Client: The target is the mannitol-specific phosphotransferase enzyme IIA component from Mycoplasma: MLETKNIYKKIYLNKTFNSKQECLDYLKELLKQENVSLEYIDSINKREEDCSFNIGSKIAIPHGIYEGMLSLKNSLIVVIHLQKPLIWDNSEVQLVIGLALKQEDQIDMLQNIAINAMNDDLFNDLLKNPTIDKVISFCTKQ
My starting binder is a nanobody: DVQLQESGGGLVQAGGSLRLSCAASGSSFFIFSYGWWRQAPGKEREFVARIFLGVLINLADSVKGRFTISIDSAENTLALQMNRLKPEDTAVYYCFADNFGSYWGQGTQVTVSS

Predicted structure:
Amino acid sequence: MLETKNIYKKIYLNKTFNSKQECLDYLKELLKQENVSLEYIDSINKREEDCSFNIGSKIAIPHGIYEGMLSLKNSLIVVIHLQKPLIWDNSEVQLVIGLALKQEDQIDMLQNIAINAMNDDLFNDLLKNPTIDKVISFCTKQ
Amino acid sequence: DVQLQESGGGLVQAGGSLRLSCAASGSSFFIFSYGWWRQAPGKEREFVARIFLGVLINLADSVKGRFTISIDSAENTLALQMNRLKPEDTAVYYCFADNFGSYWGQGTQVTVSS
């Protein structure tokens, strides 16, 4: 049996939304389809109200509050590429990475996102010409 | 639980500078994002600056070119350097931390006189 080091990635390209909340509602439904606990999913909006999921560099990282906890066998990210940038509070977002991570996967995944977001040329190419392989590469160790 | 302690607020004349600090304690959990928010009298709390994993920086448009966010690795403190201060920067400034929970400091008053 393999250890639970694999992070499941569900990737949706070229989506369009009229608002932050419409995008978050879409994400929450995708998380429900993946059997993420309703308690975790229901906490997402409250968490966003405390501090925006927009981390700059056109990226948002929606997540719930881990009190009340995930019961997944494997960690999951749901990546939504936006066809057009969406104003998310005070700046544009074009890549939305919903996080449902077991504690042991959190540091590495967040580090991957941060490091790869600093590569402007590759990231801008991903946003302009999205493919599943480019998104996977963006979310994995380099 | 994470506890946040701000310091460095005060009264300064327009055009002056202040440096705010925020020390985090009590946490055994990984903190991946730190930020500064402010609330002026009669206004809603507004975003000022954020630093993600010590490397990705986001600043509100109203403070770009004047404010700098950083983490002092020697003291493990979040800092906000505020230069060319204006009366509209007058507010209570709050430190924020994220470890998949939300933590706010008590706030520190910054007053910019004309």
Where do they meet?

Consultant: The binder's CDR1 and CDR2 cover a largely hydrophobic target patch that includes I55, I61, I107, L110, A114 and M118. Its CDR3 and nearby framework reach the target's R47, D50, C51 and H63. Numbering is sequential along each chain, with no antibody scheme. Every structure and outcome here is computed, and none is measured.

Client: What happens with F30→Y and F32→K in CDR1?

Consultant: That variant comes out far behind the starting design, our reference, in the prediction. Binder F30 rests on target I107, and F32 on target I61 and L110. The variant has no reliable pose. Lysine may be costly among those hydrocarbon side chains, but the two changes can't be separated.

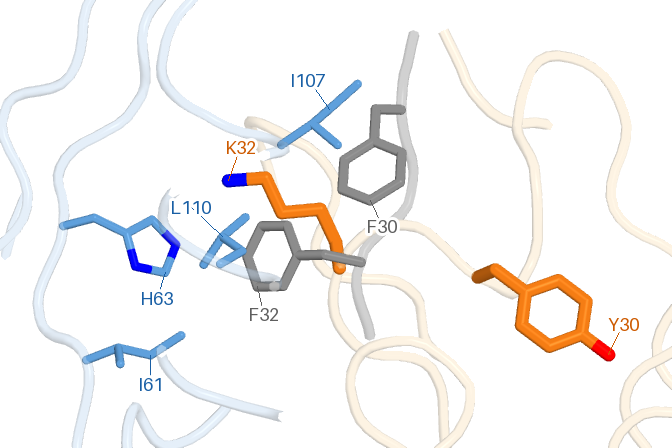
F30→Y and F32→K, overlaid on the earlier design's pose near target I61, I107 and L110, with old side chains gray, new ones orange and target residues blue. The close-ups each come from a single predicted structure, whose polar contacts are dashed; the text counts only contacts that most of the models share.

Client: And N58→H in CDR2?

Consultant: It comes out ahead and becomes the reference. The asparagine only grazes target I55 and G56, whereas histidine lies against G56 and hydrogen-bonds to target S91. A larger polar ring probably bridges the gap better. Hydrogen bonds also appear from binder F100 to target Y66, backbone to backbone, and from binder W104 to target D50.

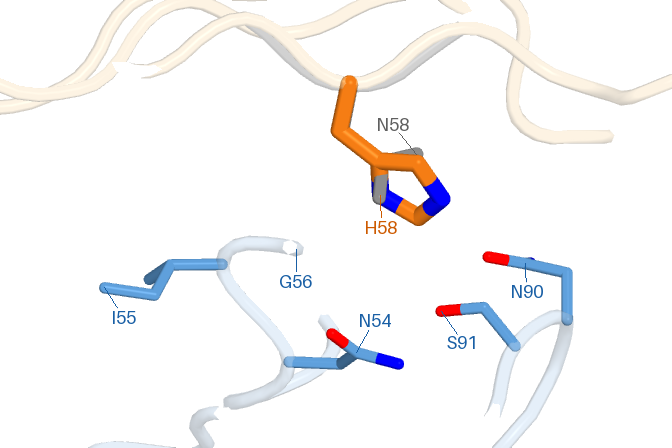
N58→H beside target I55, G56 and S91.

Client: What about D98→E with F100→L in CDR3?

Consultant: The prediction puts the pair far behind, with no dependable placement. Binder D98 forms a salt bridge with target R47 and a hydrogen bond with H63, while F100 nestles among target H63, Y66, M69, Q106 and L110. Lengthening the acid or removing the ring could each spoil that fit.

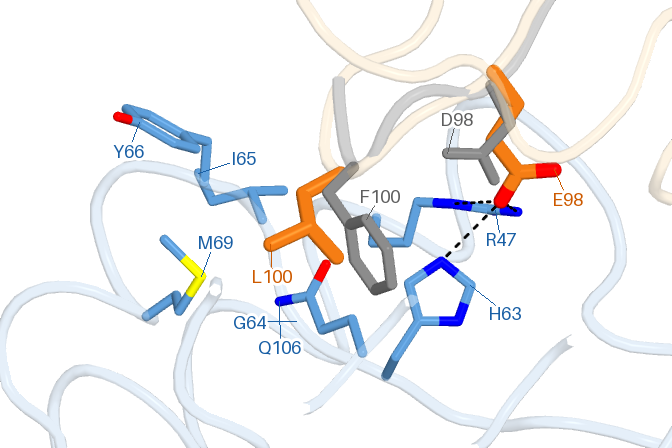
D98→E and F100→L with target R47, H63, Y66 and M69.

Client: Suppose I combine F29→Y, R50→H and S102→K?

Consultant: You fall far behind. In the reference, F29 in CDR1 touches target Y66, R50 in CDR2 hydrogen-bonds to the backbone of target N54 and leans on I55, and S102 in CDR3 hydrogen-bonds to target D50. Lysine might seem a natural partner for that acid, but without a trustworthy pose its effect is unknown.

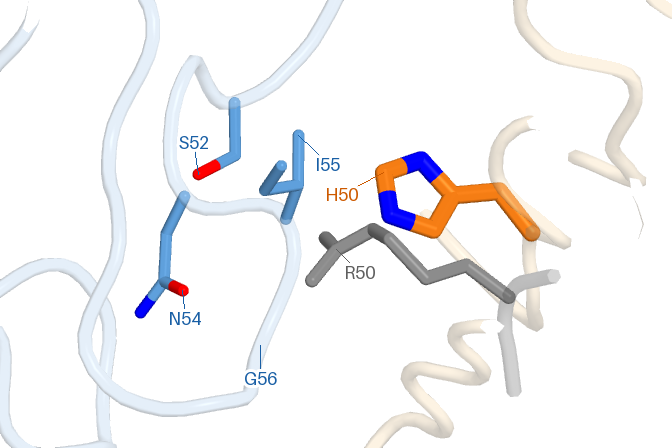
R50→H near target N54, I55 and G56.

Client: How do R50→N, H58→T and S102→H fare?

Consultant: They land far behind in the prediction. All three replace binder side chains that hydrogen-bond to the target, at N54, S91 and D50 respectively. Threonine may be too short to do the histidine's job, though the pose is too uncertain to single out any change.

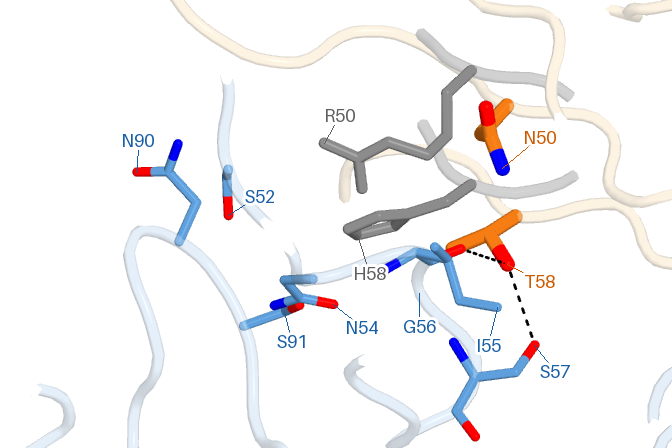
R50→N and H58→T near target N54, G56 and S91.

Client: What of F30→K, L56→H and F100→L?

Consultant: This set finishes far behind, with no convincing pose. Binder F30 covers target I107, L56 in CDR2 covers target A114 and A117, and F100 sits between target H63, L110 and their neighbors. Making two nonpolar contacts polar while shrinking a third may sacrifice too much packing.

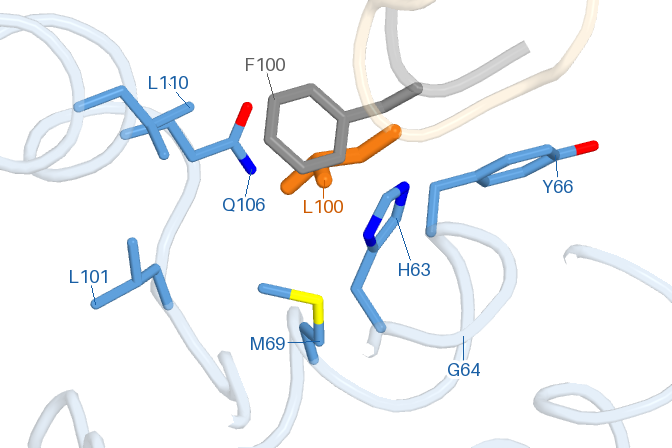
F100→L among target H63, Y66, M69 and L110.

Client: Then L53→Y in CDR2 with D98→W?

Consultant: The variant comes out far behind. Tyrosine keeps the leucine's contacts with target L110, Q111 and A114 and adds a hydrogen bond to the backbone of I107. Tryptophan packs against target I61, H63 and L110 and still hydrogen-bonds to H63, but the salt bridge to R47 is gone. The added contacts may not repay the lost charge pair.

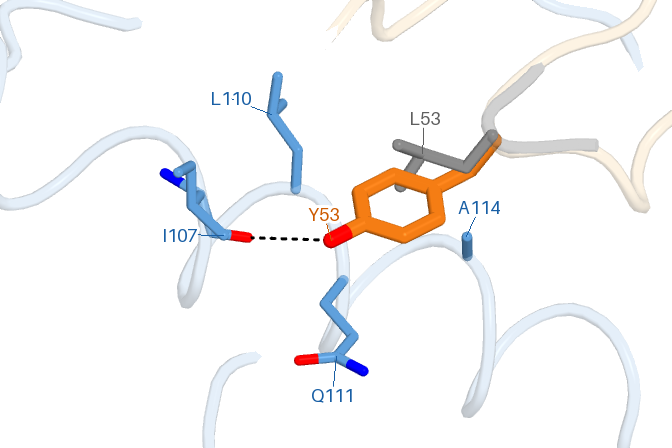
L53→Y beside target I107, L110, Q111 and A114.

Client: How about F52→V in CDR2 and N99→D in CDR3?

Consultant: Together they drop far behind, and their placement is unresolved. Binder F52 spans target I55, I61, L110 and A114, a space valine probably underfills. Binder N99 bonds to target Y66 through its backbone, which aspartate could keep, but the new charge may matter too.

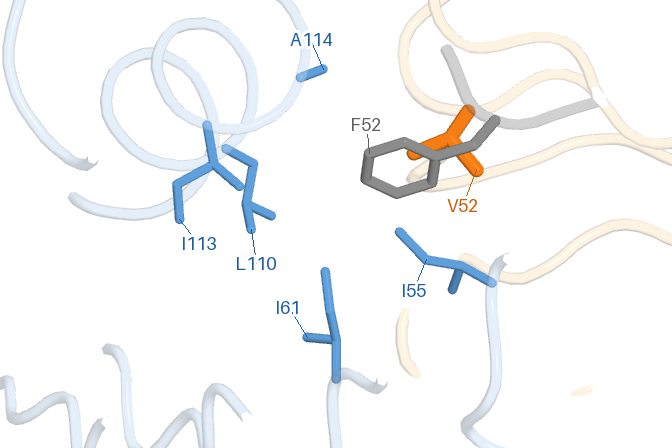
F52→V facing target I55, I61, L110 and A114.

Client: And S102→L alone?

Consultant: It comes out behind in the prediction. Leucine touches target R47, D50 and C51 but cannot make the serine's hydrogen bond to D50, and binder W104 loses its bond to that residue as well. The acid seems better served by a small hydrogen-bond donor than by a greasy cover.

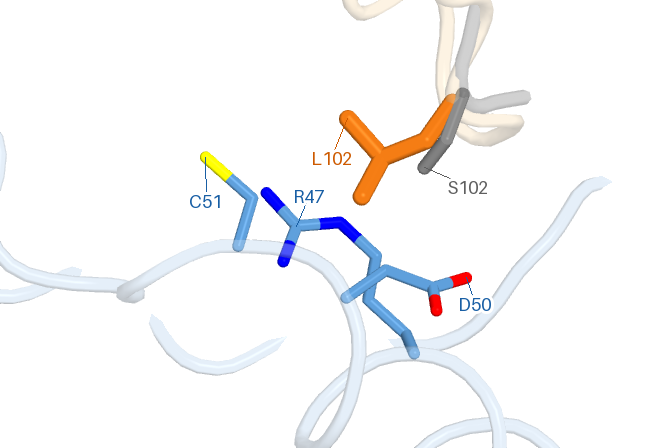
S102→L beside target R47, D50 and C51.

Client: What does D98→E do by itself?

Consultant: It leaves the design far behind. Glutamate keeps the salt bridge to target R47 but loses the hydrogen bond to H63. Binder F100 also parts from target L110, and W104 loses its bond to target D50. Charge alone is not enough, and aspartate's shorter reach apparently lets it hold both partners.

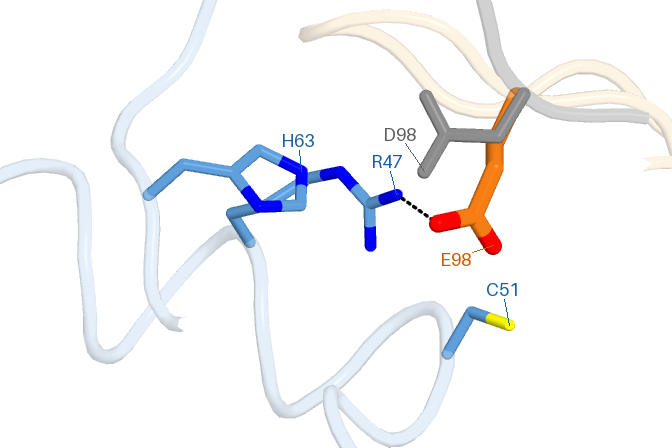
D98→E with target R47, C51 and H63.

Client: Where do F52→L and L53→Y land?

Consultant: Far behind the reference, without a credible pose. These binder neighbors share target L110 and A114. Moving the aromatic ring along by one position preserves much of the bulk but may put it where it fits poorly.

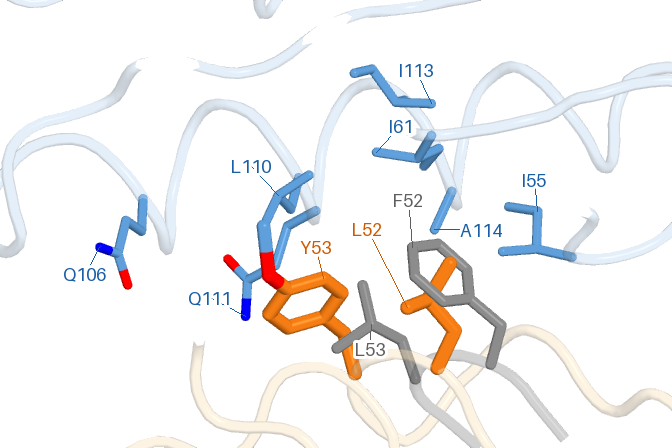
F52→L and L53→Y near target I55, L110, Q111 and A114.

Client: And F52→L with V55→P, also in CDR2?

Consultant: That pairing also trails far behind, and its position on the target is unclear. Leucine offers less surface than the binder's F52 ring, and proline replaces the valine touching target M118. Proline restricts the backbone, so it could also reshape the loop.

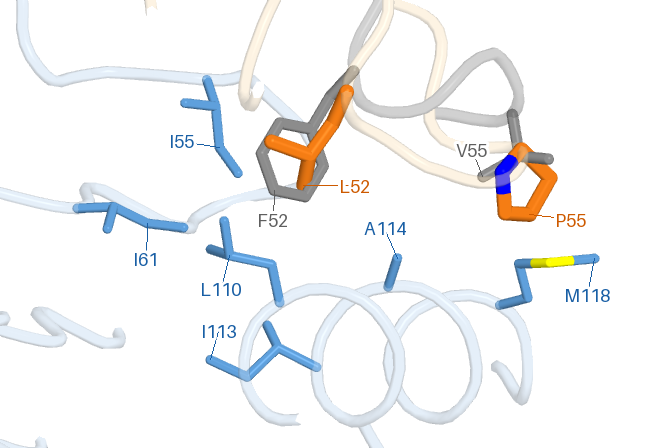
F52→L and V55→P near target I55, L110, A114 and M118.

Client: What about F96→Y and F100→L in CDR3?

Consultant: The prediction places them far behind and settles on no pose. Binder F96 rests on target C51, where an added hydroxyl may lack room. Every variant so far with F100→L fares badly, which suggests the ring against target H63 and L110 matters, but other changes always accompany it.

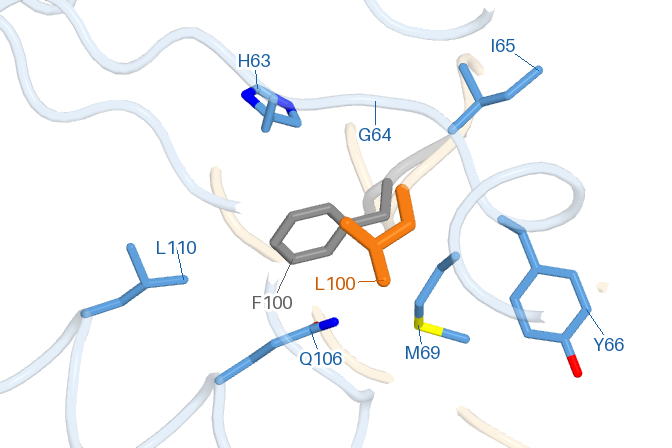
F100→L near target H63, Y66, Q106 and L110.

Client: Suppose F52→L and L53→Y come with H58→F?

Consultant: The trio comes out far behind, again with no reliable pose. Phenylalanine cannot make the histidine's hydrogen bond to target S91. The other two changes already fare badly together over target L110 and A114, so this says little about binder position 58.

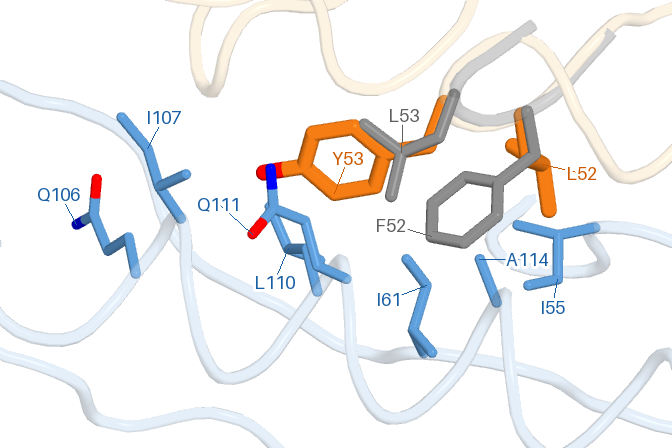
F52→L and L53→Y, overlaid on the earlier design's pose near target I55, L110, Q111 and A114.

Client: How do F30→R and L53→M fare?

Consultant: They come out ahead, and both carry into the new reference. Arginine lies against target Q103, where the phenylalanine touched I107. Methionine keeps the leucine's partners, target L110, Q111 and A114, perhaps fitting them more flexibly. A few contacts elsewhere disappear, so the contacts don't explain the gain, and neither change can claim it alone.

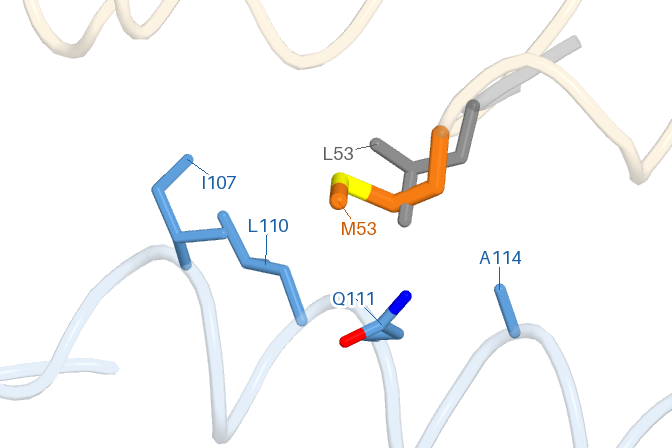
L53→M beside target L110, Q111 and A114.

Client: What about Y34→M in CDR1, with R50→N and V55→R?

Consultant: In the prediction this variant moves ahead, so all three enter the reference. Binder position 34 has no lasting target contact before or after, and N50 gives up the arginine's hold on target N54 and I55. Binder R55 keeps the valine's contact with target M118 and adds I115, plausibly through its long hydrocarbon stem. Binder R30 now reaches target I107. The credit can't be divided, but R50→N, earlier part of a losing set, is tolerated here.

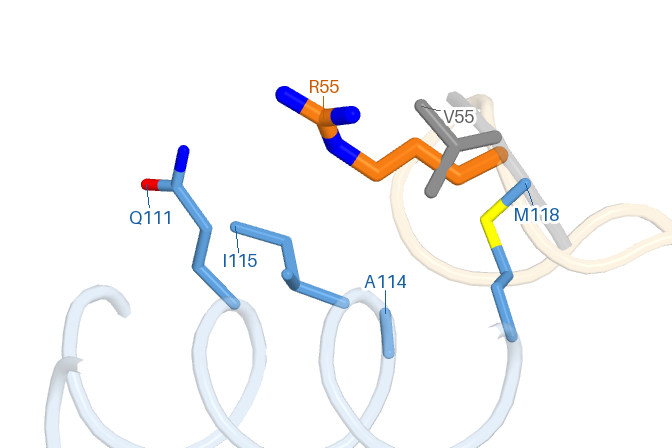
V55→R near target A114, I115 and M118.

Client: And F52→A alone?

Consultant: It falls far behind. The phenylalanine touches target I55, L110 and A114, while alanine reaches only I55. Binder F32 picks up target I55 and I61, apparently without making up for the missing ring. This isolates position 52 and agrees with the variants carrying valine or leucine there.

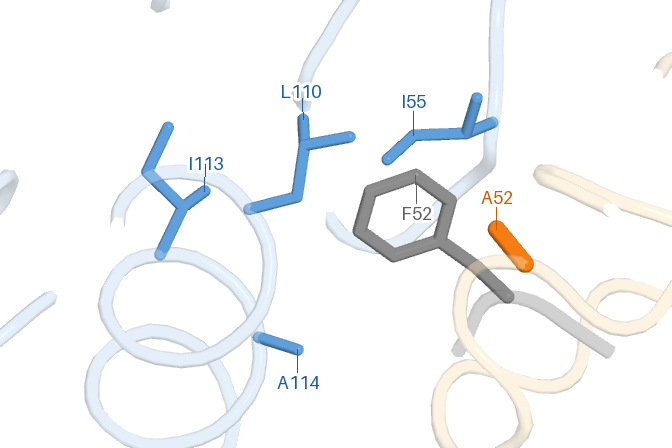
F52→A facing target I55, L110 and A114.

Client: Which design is best overall?

Consultant: The one carrying F30→R, Y34→M, R50→N, L53→M, V55→R and N58→H. It comes out far ahead of the start in the prediction, with a confidently modelled interface.
Its sequence is: DVQLQESGGGLVQAGGSLRLSCAASGSSFRIFSMGWWRQAPGKEREFVANIFMGRLIHLADSVKGRFTISIDSAENTLALQMNRLKPEDTAVYYCFADNFGSYWGQGTQVTVSS

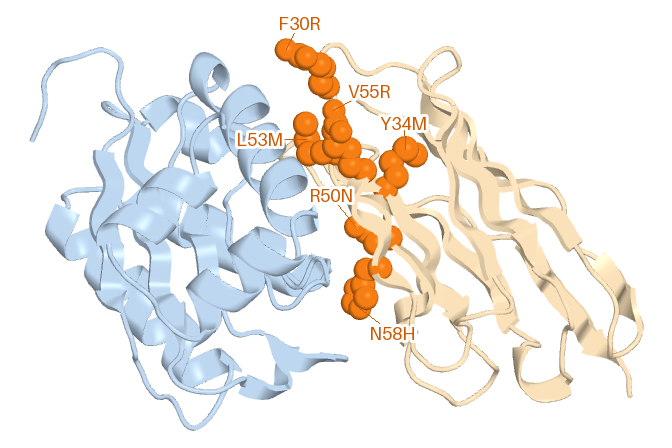
The whole final complex, with the target pale blue, the binder pale orange and side chains that differ from the start as orange spheres.

Client: So what does this target want from a binder?

Consultant: The predictions favor a large aromatic at binder position 52, over target I55, L110 and A114, and aspartate at 98, joining target R47 and H63. They favor a small hydrogen-bond donor at 102 for target D50. Histidine suits 58, where in the final design it packs on target I55 and G56 and bonds to the G56 backbone instead of S91.

The evidence elsewhere comes from combined changes. It supports keeping phenylalanine at binder positions 32 and 100, against target H63 and L110, and at 96, against target C51. Long, flexible side chains at 30, 53 and 55 appear to suit the target's helical surface from I107 to M118.

The predictions argue against shrinking binder F52, lengthening or neutralizing D98, and making S102 hydrophobic. Extra contacts seem a poor trade when they cost a well-placed hydrogen bond or salt bridge.